Nanobody designs against a SnoaL-like domain

The target is a SnoaL-like domain-containing protein from Bacteria candidate phyla: MINKDVRPDVVESKLQSLLQRVLAAWERGDGRALAAEFADDGDIVFLEGSCLQGRPQIEAVMQHLFETTLRGTRYLAKVKALRFVTPEVALMQTLGGVVFPEETIIPVERCSVQTFVIVRIRGTWSVASFQNTRMRAGSLGIQHRADESWGLAPRGAFPGRADGTSSGARGRGQAKKDGGQAPR

The starting nanobody, numbered sequentially along its chain, is: QVQLVESGGGVVQPGRSLRLSCAASGSISSIFLMGWYRQAPGKQRELVASIITGNGATNYADSVKGRFTISRDNSKNTMYLQMNSLKPEDTAVYYCYAKRLSRKDLPFLNMKKYWGQGTQVTVSS

Modelled complex:
């Protein structure tokens, strides 16, 4: 008999619970609770390549940000895709981003894709790495509403194709900005 | 936006001490972390120490724990690295750095990093 803890539907439920704990820790501004979901050597990699390395640094920095810049914010993340690289390594992609205290939705220009590398170590699933990837306006066109779900639904029921893809139709509108005045 | 100016480097004998300073100016209110990296000839730049500006939490590379102390003057925008019991392997260019996140950068959690020009520390007989 296969251990129920390694069955795909059981593991998916555990990973969804992990995500919900991460989001709840953010909403409470609890850097310790947030960092507890990461592996000891886990990391957070921000868009410009800045990195928080290891659970102690994640806790300290995120707690400070929750008391300052991130105060009162929520983080919205809806699962877009979840797949297993091995039975002990999962990749979870979510769509969402930061919601300011005065907002009820995420403006489309601030939506981003999150990638979680989640590993099972001694029976416990922990985030080994979290990265955020910017979406350019119109690049996918699928997230005009923060509540749209990309779920873990069966393959034929996946809702990820929104008809309101005002963005995806641009094909290749990434004409660079003209103002390359400051070096990069 | 943020300028970092190091000082305090020099040549010293093994076992002696130096104190490095890093003065920050510009858009400094949203700096949440400051620290020191070093780069020895032929080696990659490595973290030495860092400090969280809000709560003062520190982090040190194993190679300097117990010998180096990072601190920050709360009323000034200056960070210090006290380097005691210096060894020849501490010889390097030391760079101040700072990480900053303002609410304008929040939509994507877009941390900005800033580097000083570096100050040379040489430990030799």
């Amino acid at each position: 008999m296969i251990n129920k803890d390694v069955r795909p539907d059981v593991v998916e439920s555990k990973l969804q619970s992990l995500l919900q704990r991460v989001l709840a820790a953010w909403e409470r501004g609890d850097g310790r609770a947030l960092a507890a979901e990461f592996a000891d050597d886990g990391d957070i990699v921000f868009l410009e390549g800045s990195c928080l390395q290891g659970r102690p640094q994640i806790e300290a920095v995120m707690q400070h940000l929750f008391e300052t810049t991130l105060r009162g914010t929520r983080y919205l993340a809806k699962v877009k895709a979840l797949r297993f690289v091995t039975p002990e390594v999962a990749l979870m992609q979510t769509l969402g981003g930061v919601v300011f205290p005065e907002e009820t939705i995420i403006p489309v220009e601030r939506c981003s894709v999150q990638t979680f590398v989640i590993v099972r170590i001694r029976g416990t699933w922990s985030v080994a790495s979290f990265q955020n990837t910017r979406m350019r306006a119109g690049s996918l066109g699928i997230q005009h509403r923060a509540d749209e779900s990309w779920g873990l639904a069966p393959r034929g029921a996946f809702p990820g194709r929104a008809d309101g893809t005002s963005s995806g139709a641009r094909g290749r509108g990434q004409a660079k900005k003209d103002g390359g005045q400051a070096p990069r | 936006q943020v300028q970092l100016v190091e000082s305090g480097g020099g040549v010293v004998q093994p076992g002696r001490s130096l104190r490095l300073s890093c003065a920050a100016s510009g858009s400094i209110s949203s700096i949440f972390l400051m620290g020191w990296y070093r780069q020895a000839p032929g080696k990659q730049r490595e973290l030495v120490a860092s400090i969280i500006t809000g709560n003062g939490a520190t982090n040190y590379a194993d190679s300097v724990k117990g010998r180096f102390t990072i601190s920050r003057d709360n009323s000034k925008n200056t960070m210090y690295l006290q380097m005691n019991s210096l060894k020849p392997e501490d010889t390097a260019v030391y760079y101040c750095y700072a990480k900053r996140l303002s609410r304008k950068d929040l939509p994507f959690l877009n941390m900005k990093k800033y580097w000083g020009q570096g100050t040379q520390v040489t430990v030799s007989s």

All structures and binding outcomes here are computed, and none has been measured.

The first design puts Phe32Thr in the binder's CDR1 and Phe108Gln and Leu109Val in CDR3. On these swaps, predicted binding suffers. Neither this design nor the start docks convincingly, so contacts cannot explain the difference. The start remains the template, meaning the best design so far.

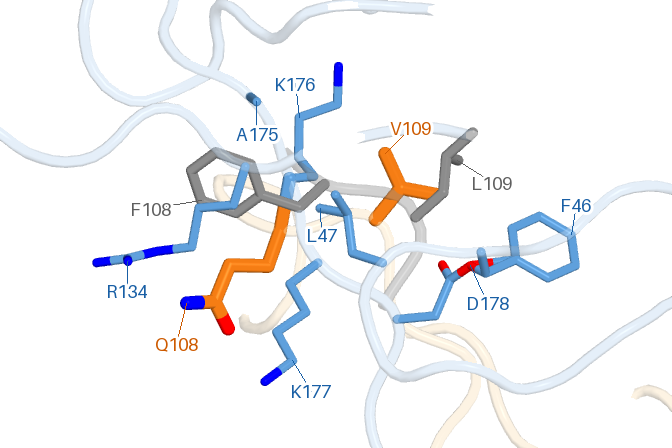
Phe108Gln and Leu109Val near target Phe46, Leu47 and Arg134, with old side chains gray, new ones orange and target residues blue. Here and below, any dashes link polar atoms that lie close in one sampled model; a bond that most other predictions lack is treated as absent in the text.

Following Ile31Val, Leu106Ile and Phe108Glu, the binder is expected to hold the target more tightly. A credible pose appears. Binder Ile106 rests against target Thr69, Leu70, Val98 and Phe100, a largely nonpolar patch suited to a hydrocarbon side chain. Binder Glu108 forms a salt bridge with target Arg134, and Val31's backbone hydrogen-bonds to target His64. The swaps share the credit and enter the template together.

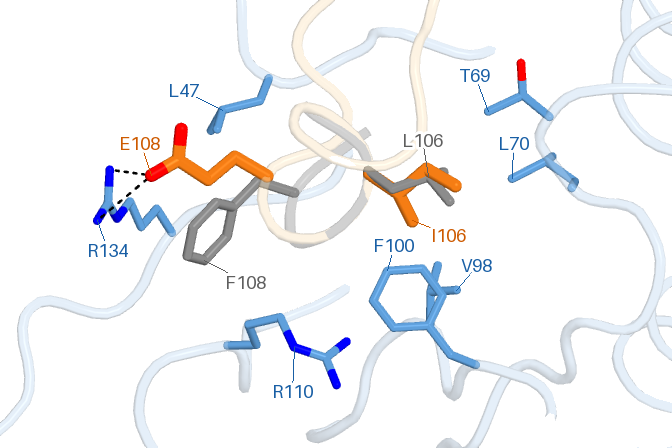
Phe108Glu and Leu106Ile with target Leu70, Val98, Phe100 and Arg134.

Versus the template, Val31Asn with Arg103Asp and Pro107Gln is predicted to bind far worse. No reliable pose survives. Binder Arg103 had hydrogen-bonded to the backbone of target Thr69 and Arg71, which a short acid probably cannot reproduce, and binder Pro107 had leaned on target Arg110. The template stands.

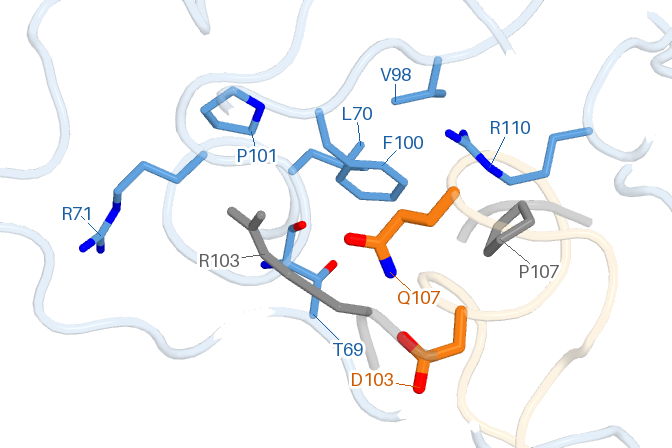
Pro107Gln and Arg103Asp with target Thr69, Arg71 and Arg110.

For Phe32Ser, Leu101Val and Leu109Ile, the prediction is a binder much looser than the template, with no dependable pose. The original side chains all met hydrophobic target residues: Phe32 at Val61 and Leu65, Leu101 at Leu65, and Leu109 at Phe46. Shrinking or reshaping them together plausibly spoils the fit.

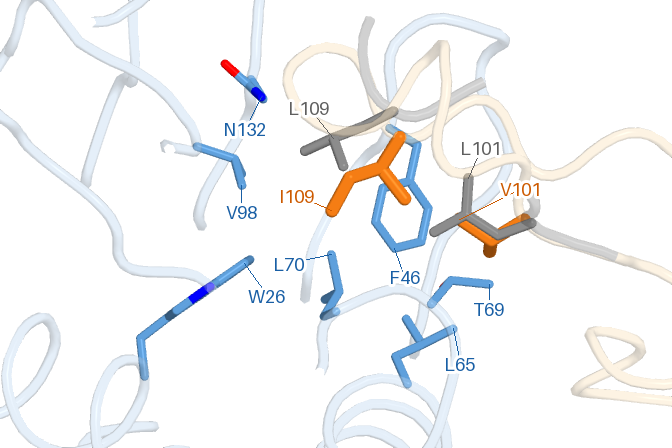
Leu109Ile and Leu101Val with target Phe46, Leu65 and Thr69.

Next come Lys99Arg, Leu101Phe and Glu108Thr. The computed verdict is neutral. Binder Arg99 gains a salt bridge to target Glu48, and Phe101 extends its packing to target Leu70, but Thr108 cannot pair charges with target Arg134. Gains and losses may cancel, and the template is kept.

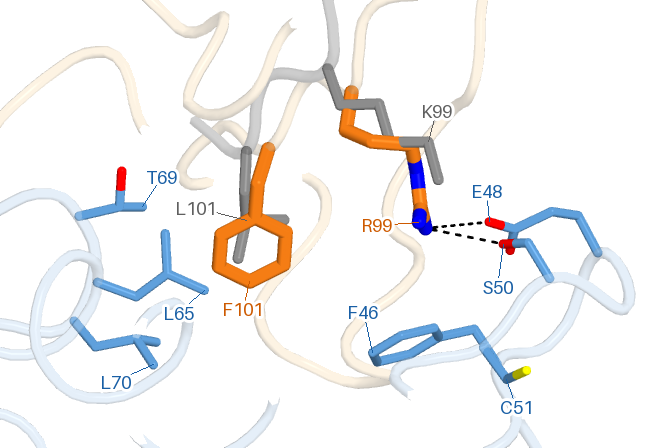
Leu101Phe and Lys99Arg with target Glu48, Ser50, Leu65 and Leu70.

As for Ser29Arg in CDR1, predicted binding is essentially unaffected. Either side chain only grazes target His64 and Thr68, so the added charge apparently finds no partner. The template keeps serine.

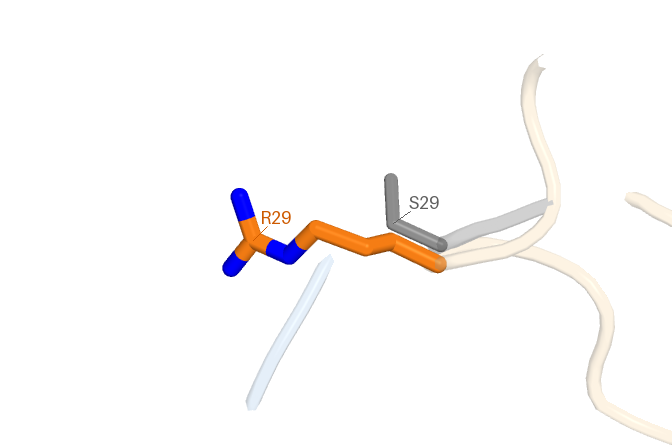
Ser29Arg, with no target residue near enough to draw.

After Thr53Leu, Leu101Met and Pro107Thr, the binder should hold about as tightly as the template, according to the prediction. Leucine has no hydroxyl to maintain binder Thr53's hydrogen bond to target His64. In a shifted pose, binder Met101 meets target Phe46 and Leu65, and Thr107 reaches target Phe100, perhaps compensating. Nothing is carried forward.

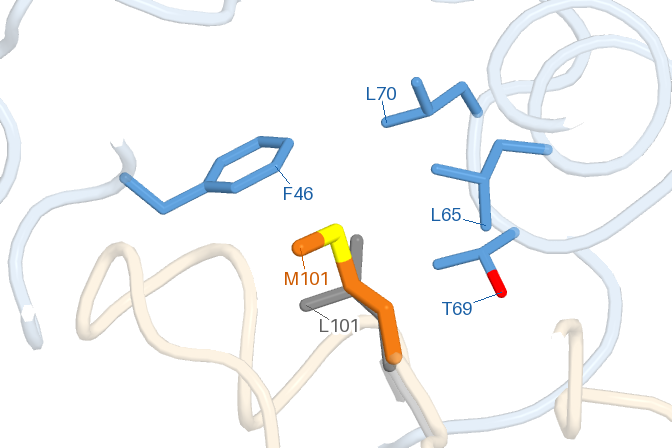
Leu101Met with target Phe46, Leu65, Thr69 and Leu70.

Against the template, Ala57Glu with Lys99Gln and Glu108Phe is predicted to bind better. Binder Phe108 gives up the salt bridge but lies against target Arg110, Ser112 and Arg134, while its backbone hydrogen-bonds to target Asn132. Aromatic rings often pack well on arginine, although the start had this ring and no clear pose, so context evidently matters. Binder Glu57 and Gln99 make only light contact. All three join the template.

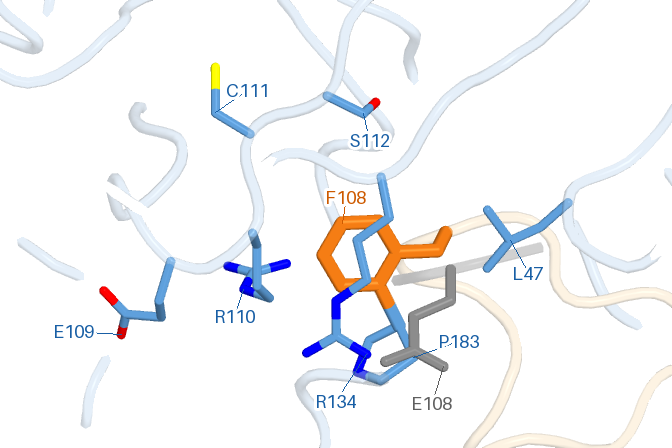
Glu108Phe with target Arg110, Ser112 and Arg134.

Met111Val, alone in CDR3, yields a binder modelled as tighter than the template. Like methionine, valine contacts target Phe46 and hydrogen-bonds through its backbone to target Ser50. Neighboring binder Lys112 gains a salt bridge to target Glu48. Valine favors extended backbones and may steady this stretch against the target's strand. The swap is kept.

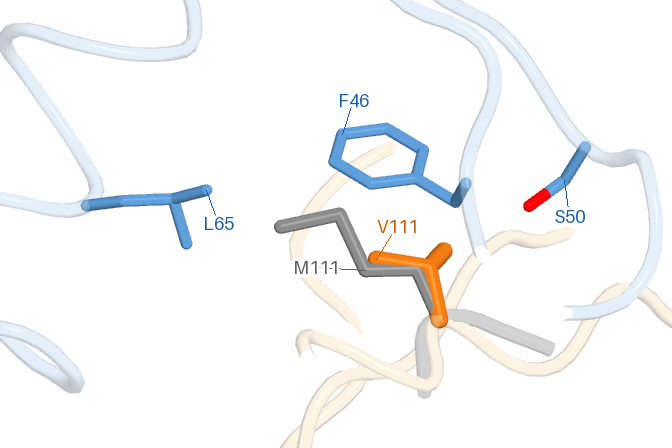
Met111Val with target Phe46, Ser50 and Leu65.

Then come Glu57Ala, Pro107Ser and Asn110Asp. The predicted verdict is a large loss. Binder Asn110 had hydrogen-bonded to target Glu48; aspartate loses that bond and may be repelled by the like charge. Binder Ser107 bonds to target Arg110 but leaves target Phe100, Ala57 loses a light touch on target Ala60, and the pose moves. The template is unchanged.

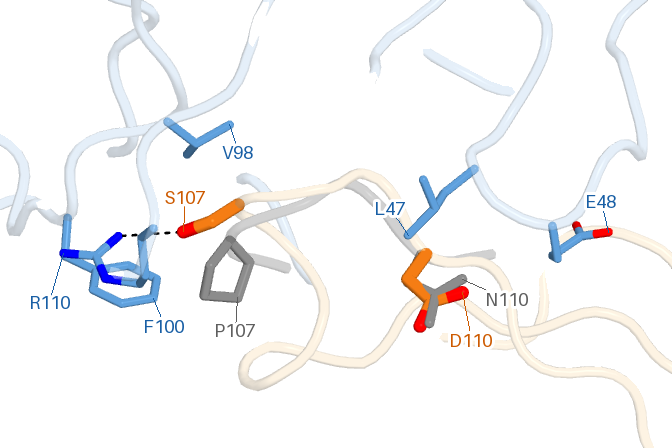
Pro107Ser and Asn110Asp with target Leu47, Glu48, Phe100 and Arg110.

With Phe108Tyr and Asn110Tyr, predicted binding suffers badly. Binder Tyr108 adds a hydrogen bond to the backbone of target Glu109, but the bond to target Asn132 goes. Binder Tyr110 lies against target Glu48 without asparagine's hydrogen bond, and its bulk may drive the accompanying shift in pose. The pair is dropped.

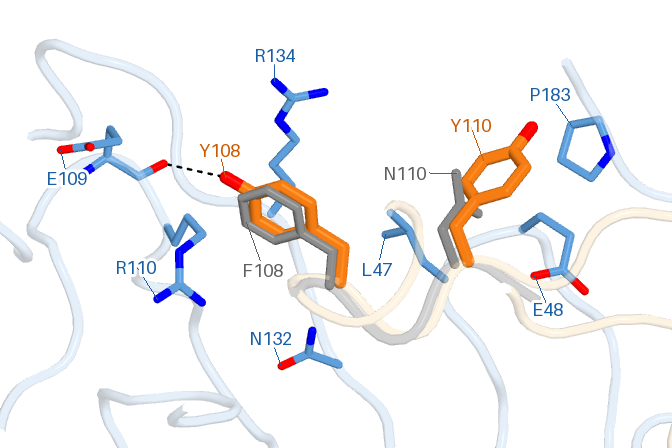
Phe108Tyr and Asn110Tyr with target Glu48, Glu109, Arg110 and Arg134.

Following Phe108Tyr and Lys113Gln, the binder is expected to grip more tightly. Binder Tyr108 retains the arginine packing and the backbone bond to target Asn132, adds contact with target Leu47, and offers its hydroxyl to the backbone of target Glu109. Binder Gln113 rests on target Ser50, as lysine did. Both enter the template. This suggests, without proving, that Asn110Tyr caused the previous design's loss.

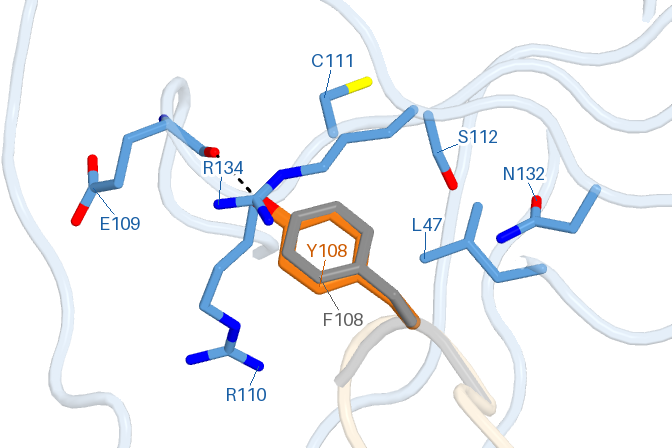
Phe108Tyr with target Leu47, Glu109, Arg110, Asn132 and Arg134.

Compared with the template, Leu101Glu with Ser102Asn and Val111Gln is predicted to bind far worse, and no trustworthy pose remains. Binder Leu101 had covered target Thr69 and Leu70, and Val111 target Phe46. Polar replacements would pay to shed water against these surfaces, a likely cause. Binder Ser102 had no lasting contact.

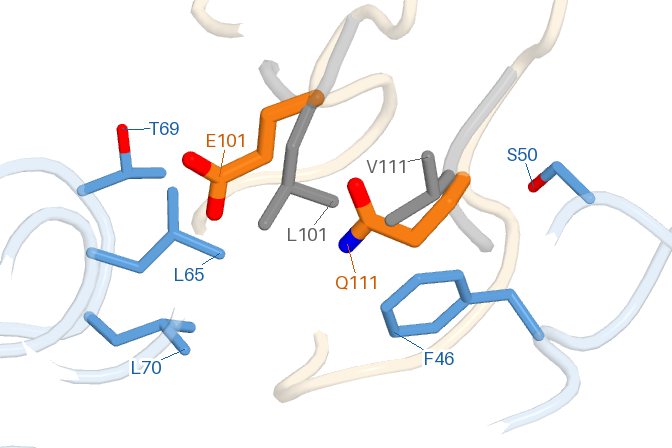
Val111Gln and Leu101Glu, overlaid on the template's pose, with target Phe46, Thr69 and Leu70.

For Gly54Thr, Arg103Gln and Val111His, the forecast is a much looser binder. Binder Thr54 gains a hydrogen bond to target His64, and His111 keeps valine's contacts. However, binder Gln103 lets go of target Phe100, and Leu101 comes away from target Thr69 and Leu70. The lost packing may outweigh the new bond, and the template stays.

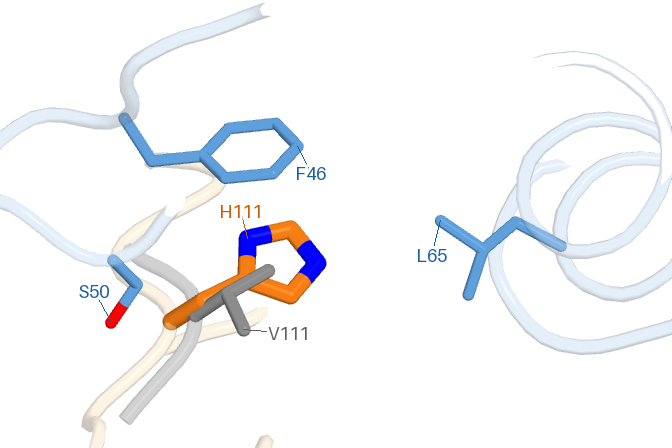
Val111His with target Phe46, Ser50 and Leu65.

Ile52Lys, Ile106Leu and Asn110Phe come next. The computed verdict is a heavy loss, without a convincing pose. Lysine brings charge where binder Ile52, in CDR2, packed against target Ala60, Val61 and His64. Phenylalanine cannot supply binder Asn110's hydrogen bond to target Glu48, and leucine changes the branching at binder position 106. Any of these could be responsible.

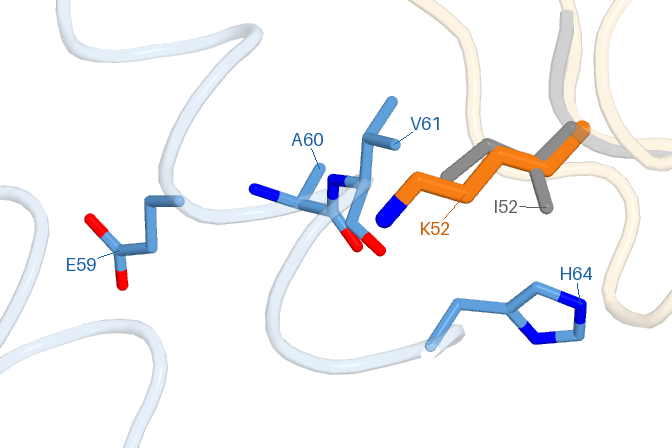
Ile52Lys, overlaid on the template's pose, with target Ala60, Val61 and His64.

On Arg103Ser, Ile106Leu and Pro107Leu, predicted binding falls sharply, and the docking becomes uncertain. All three original binder residues touched target Phe100, so the swaps probably disturb one shared patch. No design with Leu106 has docked convincingly, hinting that isoleucine's shape matters, though that swap is never made alone.

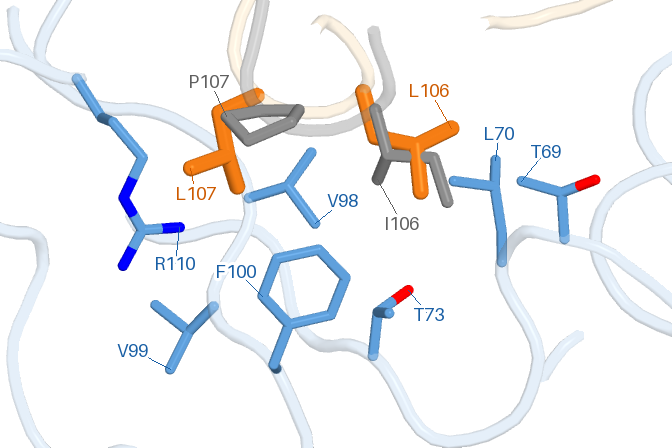
Ile106Leu and Pro107Leu with target Leu70, Val98, Phe100 and Arg110.

Given Asn59Thr and Leu101Arg, the binder is expected to hold far less tightly. Binder Thr59 settles against target Pro56 and Gln57. Binder Arg101 hydrogen-bonds to target Thr69, but both it and Ile106 lose contact with target Leu70. A charge seems ill-suited to this hydrophobic spot, and the template is retained.

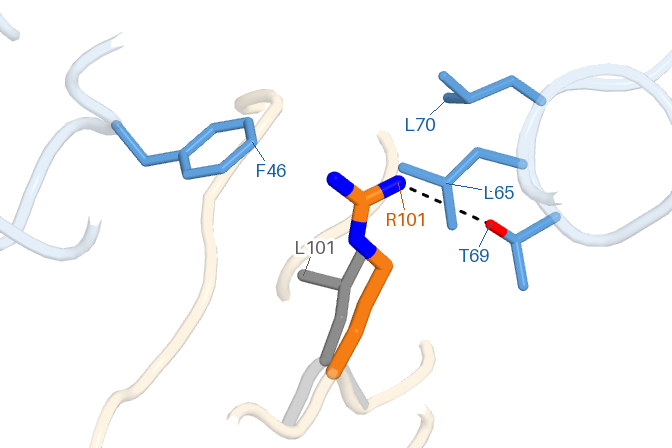
Leu101Arg with target Leu65, Thr69 and Leu70, the template overlaid on the new pose.

The best design overall is the template reached with Phe108Tyr and Lys113Gln. It has a confidently modelled interface and is predicted to bind far better than the start, from which it differs by Ile31Val, Ala57Glu, Lys99Gln, Leu106Ile, Phe108Tyr, Met111Val and Lys113Gln.

Its sequence is: QVQLVESGGGVVQPGRSLRLSCAASGSISSVFLMGWYRQAPGKQRELVASIITGNGETNYADSVKGRFTISRDNSKNTMYLQMNSLKPEDTAVYYCYAQRLSRKDIPYLNVKQYWGQGTQVTVSS

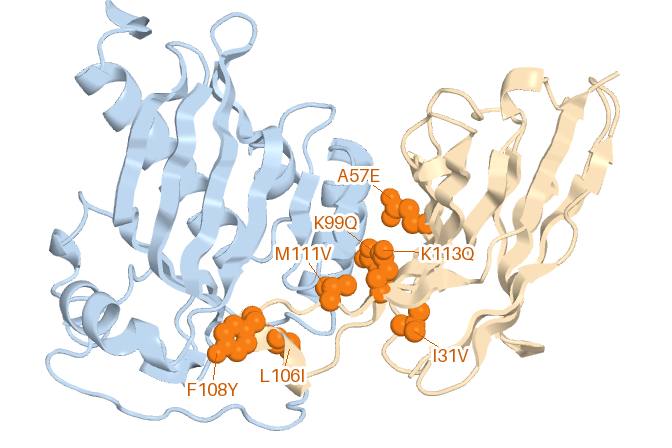
The final complex, with the target pale blue, the binder pale orange and side chains that differ from the start as orange spheres.

The predictions favor a binder whose CDR3 covers the target's hydrophobic surface. Binder Leu101, Ile106 and Leu109 gather around target Leu70, with Leu109 also reaching target Trp26, Tyr75 and Val98. Binder Arg103 and Pro107 lie on target Phe100, while Phe32 and Ile52, from the other loops, cover the target helix at Val61. Position 101 appears to want a sizeable nonpolar side chain, since phenylalanine and methionine are tolerated in combination with other swaps.

The predictions also favor an aromatic residue at binder position 108, with tyrosine in the best design, against target Arg110 and Arg134. They prefer valine at 111 against target Phe46, flanked by Asn110 and Lys112 as polar partners for target Glu48.

They disfavor designs with charge at binder positions 52 or 101, an acid or a ring at 110, a polar residue at 111, leucine at 106, or a replacement for Arg103. Each of these came with other swaps, so the individual warnings remain inferences.